# Side-chain requirements of an antibody Fv directed at a bacterial HPr protein

The target was a bacterial HPr family phosphocarrier protein: MIERKMTVKSLAGLHMRPAGELCKKAQKFESRIIFRFRDKEFNAKSLLSILSACVQQEDEIVLVCAGVDEQEAAEHIAAFIETAV

The starting binder was an antibody Fv: VH: QVQLQQSGPRLVRPSQTLSLTCAISGDSVSTEYVWWSWIRQSPSRGLEWLGRTFLQLEGANDYAVSVKSRITVNPDTSRNQFTLQLNSVTPEDTALYYCARSESNKNKSSNNHLDYWGQGTLVTVSS VL: QSALTQPASVSGSPGQSITISCTGTSSGVGYFDRLNWYQQHPDKAPKVLLYEVSKRPSGVSSRFSGSKSGNTASLTISGLQAEDQADYHCSSLVRREGLVFGGGTKLTVL

Predicted starting complex, target first:
Amino acid sequence: MIERKMTVKSLAGLHMRPAGELCKKAQKFESRIIFRFRDKEFNAKSLLSILSACVQQEDEIVLVCAGVDEQEAAEHIAAFIETAV
Amino acid sequence: QVQLQQSGPRLVRPSQTLSLTCAISGDSVSTEYVWWSWIRQSPSRGLEWLGRTFLQLEGANDYAVSVKSRITVNPDTSRNQFTLQLNSVTPEDTALYYCARSESNKNKSSNNHLDYWGQGTLVTVSS
Amino acid sequence: QSALTQPASVSGSPGQSITISCTGTSSGVGYFDRLNWYQQHPDKAPKVLLYEVSKRPSGVSSRFSGSKSGNTASLTISGLQAEDQADYHCSSLVRREGLVFGGGTKLTVL
């Protein structure tokens, strides 16, 4: 299992286009992919779950990936989240 | 010392469900950073990993592509055990079945070795 | 067919060194950092011998060593002993397949 604390650098946080992009990227992996924010867990493979978290730019989250491709998933998702777009 | 004790039927008829149980002592099925696996061995295919479960993160199960449509691995915290269910068995599912444990590294996916194994259960699928 | 290929058998005399190979056929080079070796005596469950290519668990003799080069991992047994006669299996995570075992190698001590 990979647990990785990170700061969201996207200008829109995890809303609108960044939320859709995160969801699409996460769905390509076999691993279970969630993030923790304010003591709650959110499914990175569910657009509605991502949007419900209301994550803003510069918020801290903990990415959690578990499965056969967990390392690859963590690297790709983290590169997306930590990039200011 | 971690010990894995297997139980279940040794003969199953074709089209039925194969069900095996692995009881854990010296550890907990809910232990953090631990996967619980099923493996089988036959003369024709050698060792074959079937699937695993990870209780620390709900819904974190991995299944081998060859059995993904037929397999379920279920943890049971109240009995400190986990089970294999393999549906719609054929004679090709005849094998020696093992349960096993592996640790997951918190910060990298480098720890996939099976450090504790059950004693094995020979399951024959025959009419 | 397995994504990890091993020779079917190898043999050696007591005191010699032998090497067993494990070659990846479908995984990228990067996943061989996760390759493990198991020893299996007749009628017994496999026992982890090496993990992460070359790391030995507590209680495993230093006669067992591991290395890799490209897509090939190697298990070397030095000072071969009669009790080393067993089956040896490599295993790794393979992309899109999950945890995979090699076909196994029967070691005969002559």

The site comprised the target's N-terminus (M1 to E3), neighbouring strand residues including R32 and A66, the loop through G67 and V68, and the start of the acidic helix that follows. In the starting design, the heavy chain (HC) supplied most of the interface, and the light chain (LC) reached target V68. Binder residues carry an HC or LC prefix throughout, and numbering is sequential along each chain.

All structures and binding effects described here were predicted by a model and are not experimental observations. Each mutant was built from, and compared with, the best design up to that point, called the parent.

## Heavy-chain loops around target M1 and A66

The first mutant was HC Y33I/N107L/S109M. HC Y33, in CDR-H1, lay against target M1 and hydrogen-bonded to E3, while in CDR-H3, HC N107 grazed the target's N-terminus and HC S109 grazed I2, E70 and Q71. For this combination, the model expected binding to fall sharply. No reliable bound structure emerged. Loss of the tyrosine's ring and hydroxyl was a plausible cause, but the mutations could not be separated.

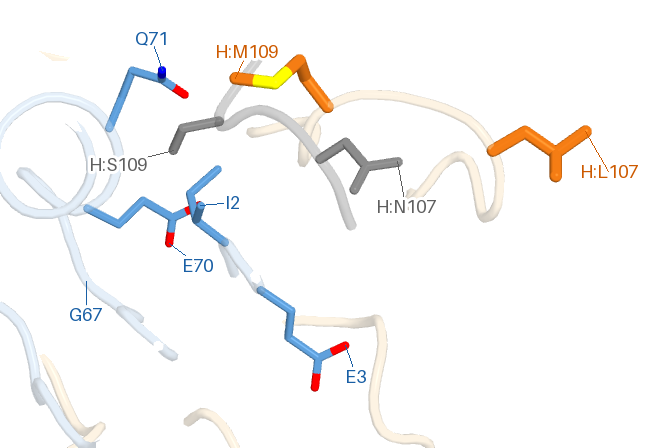
HC S109M and N107L overlaid on the parent's pose, with old side chains in gray, new ones in orange, and target I2, E3, G67, E70 and Q71 in blue. These views use one predicted model apiece and draw its polar contacts as dashes; the text goes by what most predictions agree on, which may be fewer bonds.

HC Q56F replaced a CDR-H2 glutamine that rested on target M1. The predicted outcome was a binder likely looser than the parent. The mutant could not be placed confidently, and a rigid ring may have fitted less readily than a flexible, polar side chain.

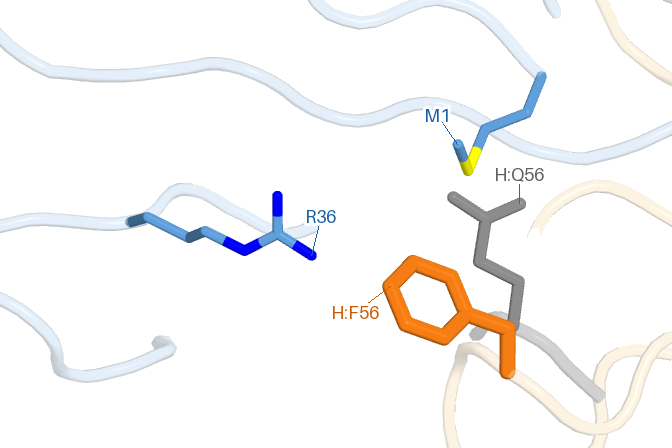
HC Q56F beside target M1 and R36.

HC F54W changed the CDR-H2 ring that contacted target M1 and A66. Incorporating it was predicted to reduce affinity greatly. The complex had no dependable geometry, possibly because the indole was too large for the space available.

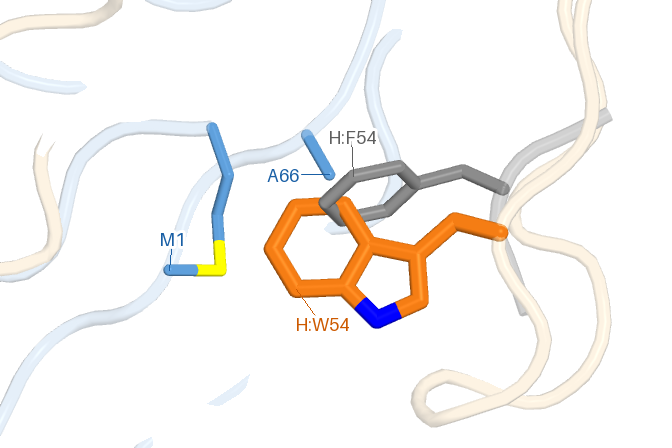
HC F54W with target M1 and A66.

HC Y33F/S104N/S109Y removed the hydroxyl from the tyrosine bonded to target E3 and enlarged two CDR-H3 serines. HC S104 had hydrogen-bonded to the target M1 backbone, whereas HC S109 had only skimmed I2, E70 and Q71. The affinity prediction was a steep decline from the parent. No convincing pose was found. Disturbed hydrogen bonding at the N-terminus could account for this, as could the added bulk.

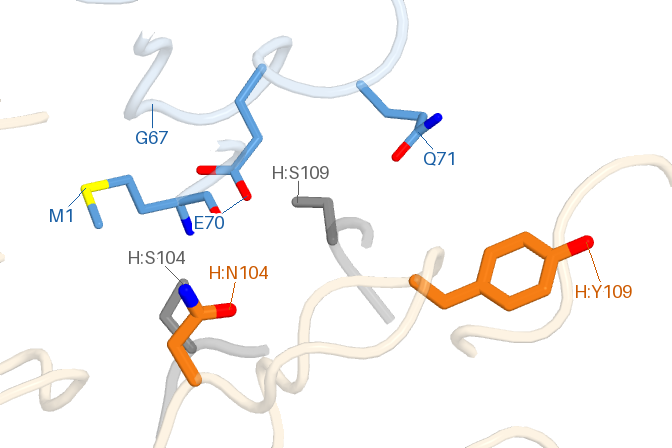
HC S109Y and S104N on the parent's pose, with target M1, G67, E70 and Q71.

HC W35L exchanged the CDR-H1 tryptophan that covered target A66 and G67. The sequence containing it bound far more loosely in the model, and its placement was uncertain. Alanine and glycine leave the backbone exposed, and a broad, flat ring probably covered such a surface better than leucine could.

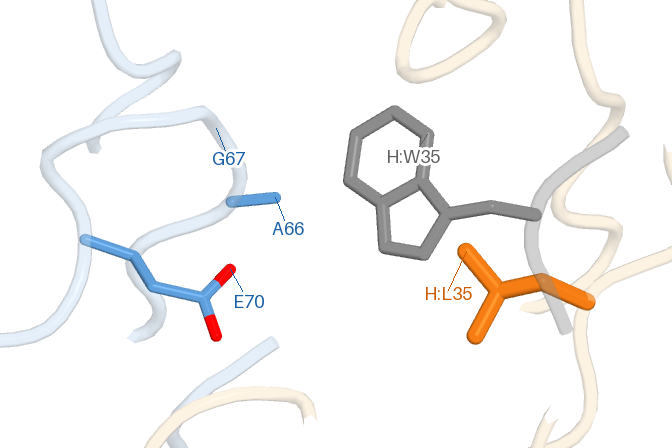
HC W35L near target A66, G67 and E70.

HC F54H/LC G98V altered the ring on target M1 and A66 together with a CDR-L3 glycine that brushed V68. This mutant, the prediction suggested, might well bind much less tightly than the parent. It yielded no trustworthy complex. Either a polar imidazole on a nonpolar patch or a branched side chain in place of glycine could have been responsible.

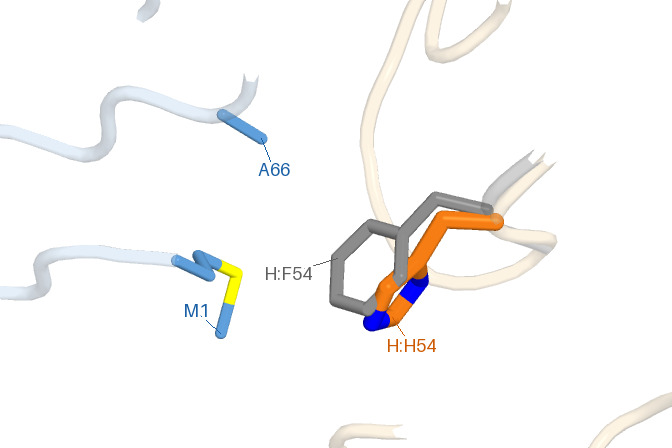
HC F54H superimposed on the parent's pose beside target M1 and A66.

## From target R32 to the acidic helix

HC L55P/HC E58P/LC Y31R combined changes in CDR-H2 and CDR-L1. HC L55 had no persistent target contact, HC E58 hydrogen-bonded through its backbone to target R32, and LC Y31 just reached target E72. For this mutant, the model expected binding to rise, and it became the parent.

LC R31 formed a salt bridge with target E75, and HC P58 preserved the backbone bond to R32. LC F32 now lay against target Q71 and E72, and LC R34 paired with E72, although HC Q56 lost its packing with target M1 and HC L57 with V64. Positive charge plausibly suited the acidic helix, and the prolines may have stiffened CDR-H2, but no single mutation could be credited.

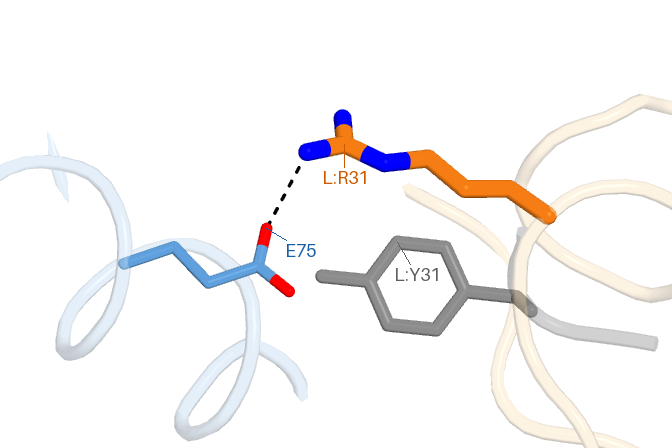
LC Y31R and target E75, with the previous binder laid onto the mutant's pose.

HC S104T added a methyl group to the serine bonded to the target M1 backbone. The computed outcome was a binder likely on par with the parent, which was retained. Threonine made the same hydrogen bond, suggesting that the hydroxyl mattered and the methyl was merely tolerated.

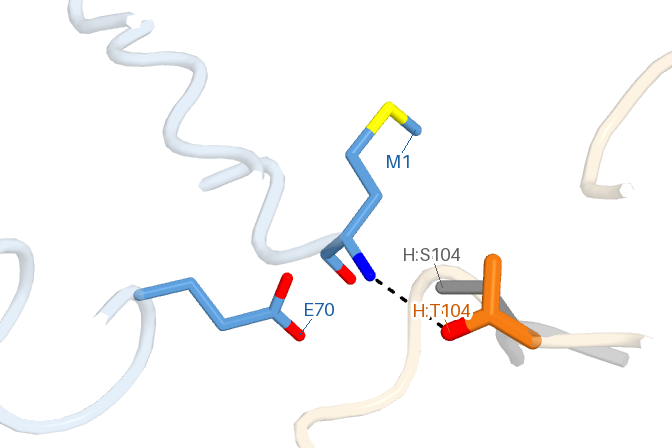
HC S104T with target M1 and E70.

HC R52H/HC K108M/LC F32L changed three loops. HC R52 lightly touched target G67 and V68, HC K108 lightly touched I2 and Q71, and LC F32 sat against Q71 and E72. Incorporating these mutations was predicted to lower affinity severely. No reliable arrangement was obtained. Removing the ring from the helix, or positive charge from near an acidic surface, might each have contributed.

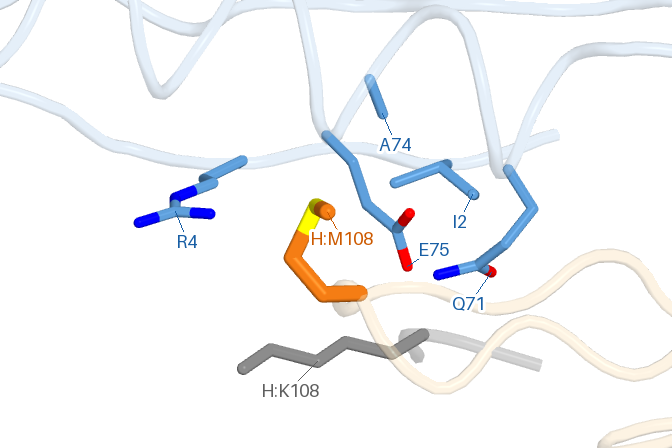
HC K108M among target I2, R4, Q71, A74 and E75.

HC A60D placed a carboxylate where a CDR-H2 alanine had leaned on target R32. The modelled affinity showed a large decline from the parent. Although aspartate can pair with arginine, no credible complex formed. The position may have been too confined to accept a charged group in a suitable geometry.

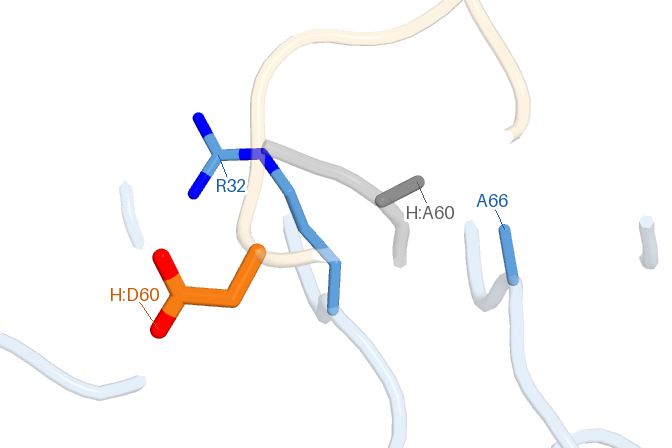
HC A60D laid onto the parent's pose, with target R32 and A66.

## The CDR3 loops beside target E3 and V68

HC N107G/LC R95I replaced a CDR-H3 asparagine in marginal contact with target I2 and a CDR-L3 arginine in marginal contact with E72. The sequence containing both was predicted to bind more tightly and was carried forward as the parent. HC G107 made a backbone-to-backbone hydrogen bond with target E3, LC I95 only grazed E72, and the salt bridge from LC R34 to E72 disappeared. Glycine's flexibility may have let the loop approach the target strand, although its effect was not isolated.

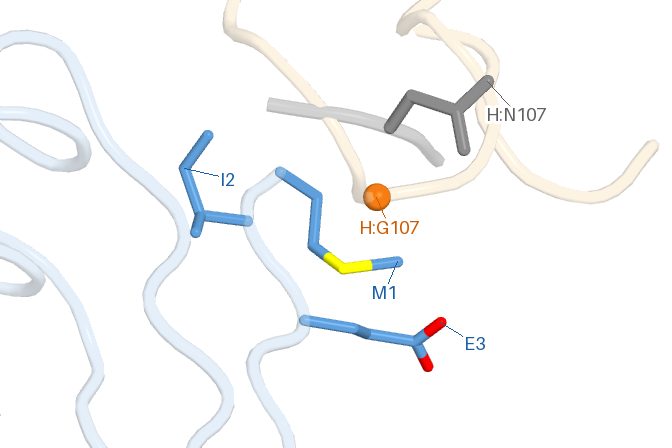
HC N107G alongside target M1, I2 and E3.

LC G98I added a branched side chain to the CDR-L3 glycine bordering target V68. Taken alone, this mutation might well leave binding much weaker than the parent's, according to the model. LC I98 did pack against target V68, and HC S110 gained a backbone hydrogen bond to E70, so the contacts did not explain the result. The loop may have needed glycine's conformational freedom, which would also fit the earlier mutant containing LC G98V.

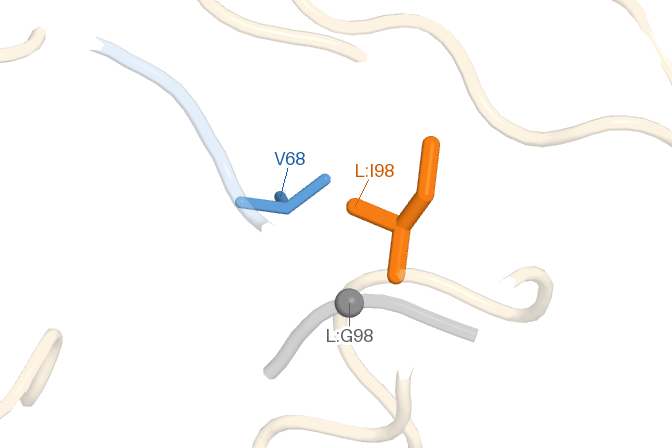
LC G98I next to target V68.

## Side chains enclosing target M1

HC F54L substituted an aliphatic side chain for the ring on target M1 and A66. For this mutation, the model expected binding to strengthen, and the mutant became the parent. HC L54 kept contact with target M1 but not A66. HC Q56 and HC S104 now also packed against M1, and HC Y33 against E3. In exchange, HC W35 lost contact with target G67, HC D62 its hydrogen bond to the V68 backbone, and HC K68 its salt bridge with E30. Considered with the tryptophan and histidine mutants, this suggested that a smaller, still nonpolar residue let its neighbours close around the methionine.

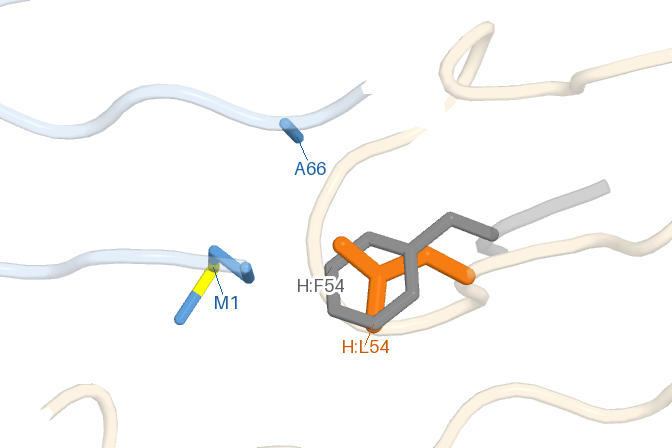
HC F54L with target M1 and A66.

HC Q56I replaced the glutamine lying against target M1 with a β-branched residue. The prediction was a binder likely far looser than the parent. HC I56 scarcely reached target M1, and HC S104 lost its packing there, although HC W35 regained target G67 and HC D62 its bond to V68. As with phenylalanine, hydrophobicity apparently could not replace glutamine's flexible reach.

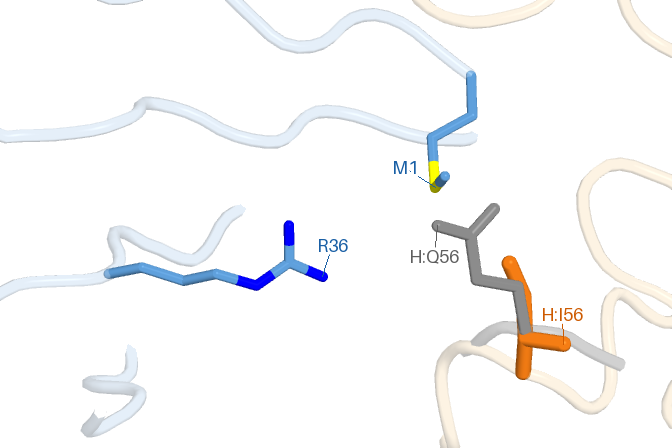
HC Q56I beside target M1 and R36.

HC S104F exchanged the serine that both touched target M1 and bonded to its backbone. Incorporating it was predicted to cut affinity sharply. HC F104 still packed on M1 but could not make the hydrogen bond. HC Y33 lost its packing and HC G107 its backbone bond with target E3, and HC S110 its packing with Q71. Gains by HC W35, HC L57 and HC A60, at target G67, I34 and R32 respectively, did not compensate. The ring probably displaced CDR-H3 from the N-terminal strand.

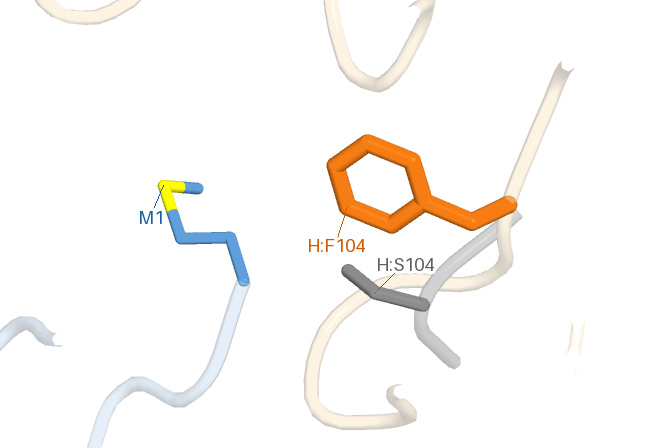
HC S104F against target M1.

## What the target wanted from a binder

The best design overall carried HC F54L/L55P/E58P/N107G and LC Y31R/R95I, and was predicted to bind far better than the starting Fv.

Its sequence was: VH: QVQLQQSGPRLVRPSQTLSLTCAISGDSVSTEYVWWSWIRQSPSRGLEWLGRTLPQLPGANDYAVSVKSRITVNPDTSRNQFTLQLNSVTPEDTALYYCARSESNKGKSSNNHLDYWGQGTLVTVSS VL: QSALTQPASVSGSPGQSITISCTGTSSGVGRFDRLNWYQQHPDKAPKVLLYEVSKRPSGVSSRFSGSKSGNTASLTISGLQAEDQADYHCSSLVIREGLVFGGGTKLTVL

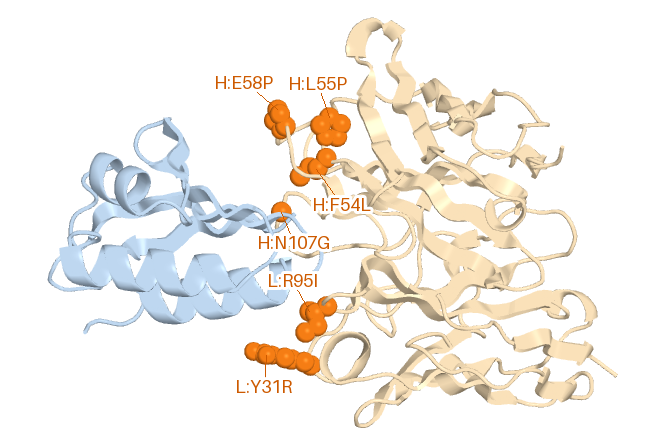
The final complex, with the target in pale blue, the binder in pale orange and side chains that differ from the start as orange spheres.

In the confidently modelled final interface, HC Y33, L54, Q56 and S104 surrounded target M1, while HC Y33 and G107 hydrogen-bonded to target E3. Here the predictions favored a compact nonpolar residue at HC 54, glutamine at HC 56 and a small hydroxyl side chain at HC 104. Support for tyrosine at HC 33 and glycine at HC 107 came only from combined mutations.

HC W35, R52 and D62 held the target's A66 to V68 segment, and HC L57 and P58 engaged target R32. At the helix, HC S110 bonded to target E70 and Q71, LC R31 paired with E75, and LC F32 lay across Q71, E72 and E75. The final model also showed LC R34 paired with target E72 again and LC I95 packed against it. Predictions favored the designs with basic and aromatic CDR-L1 residues facing this helix, although neither feature was tested alone.

The predictions favored keeping the broad ring at HC 35 and glycine at LC 98, and avoiding tryptophan at HC 54, bulky hydrophobic residues at HC 56 or HC 104, and aspartate at HC 60.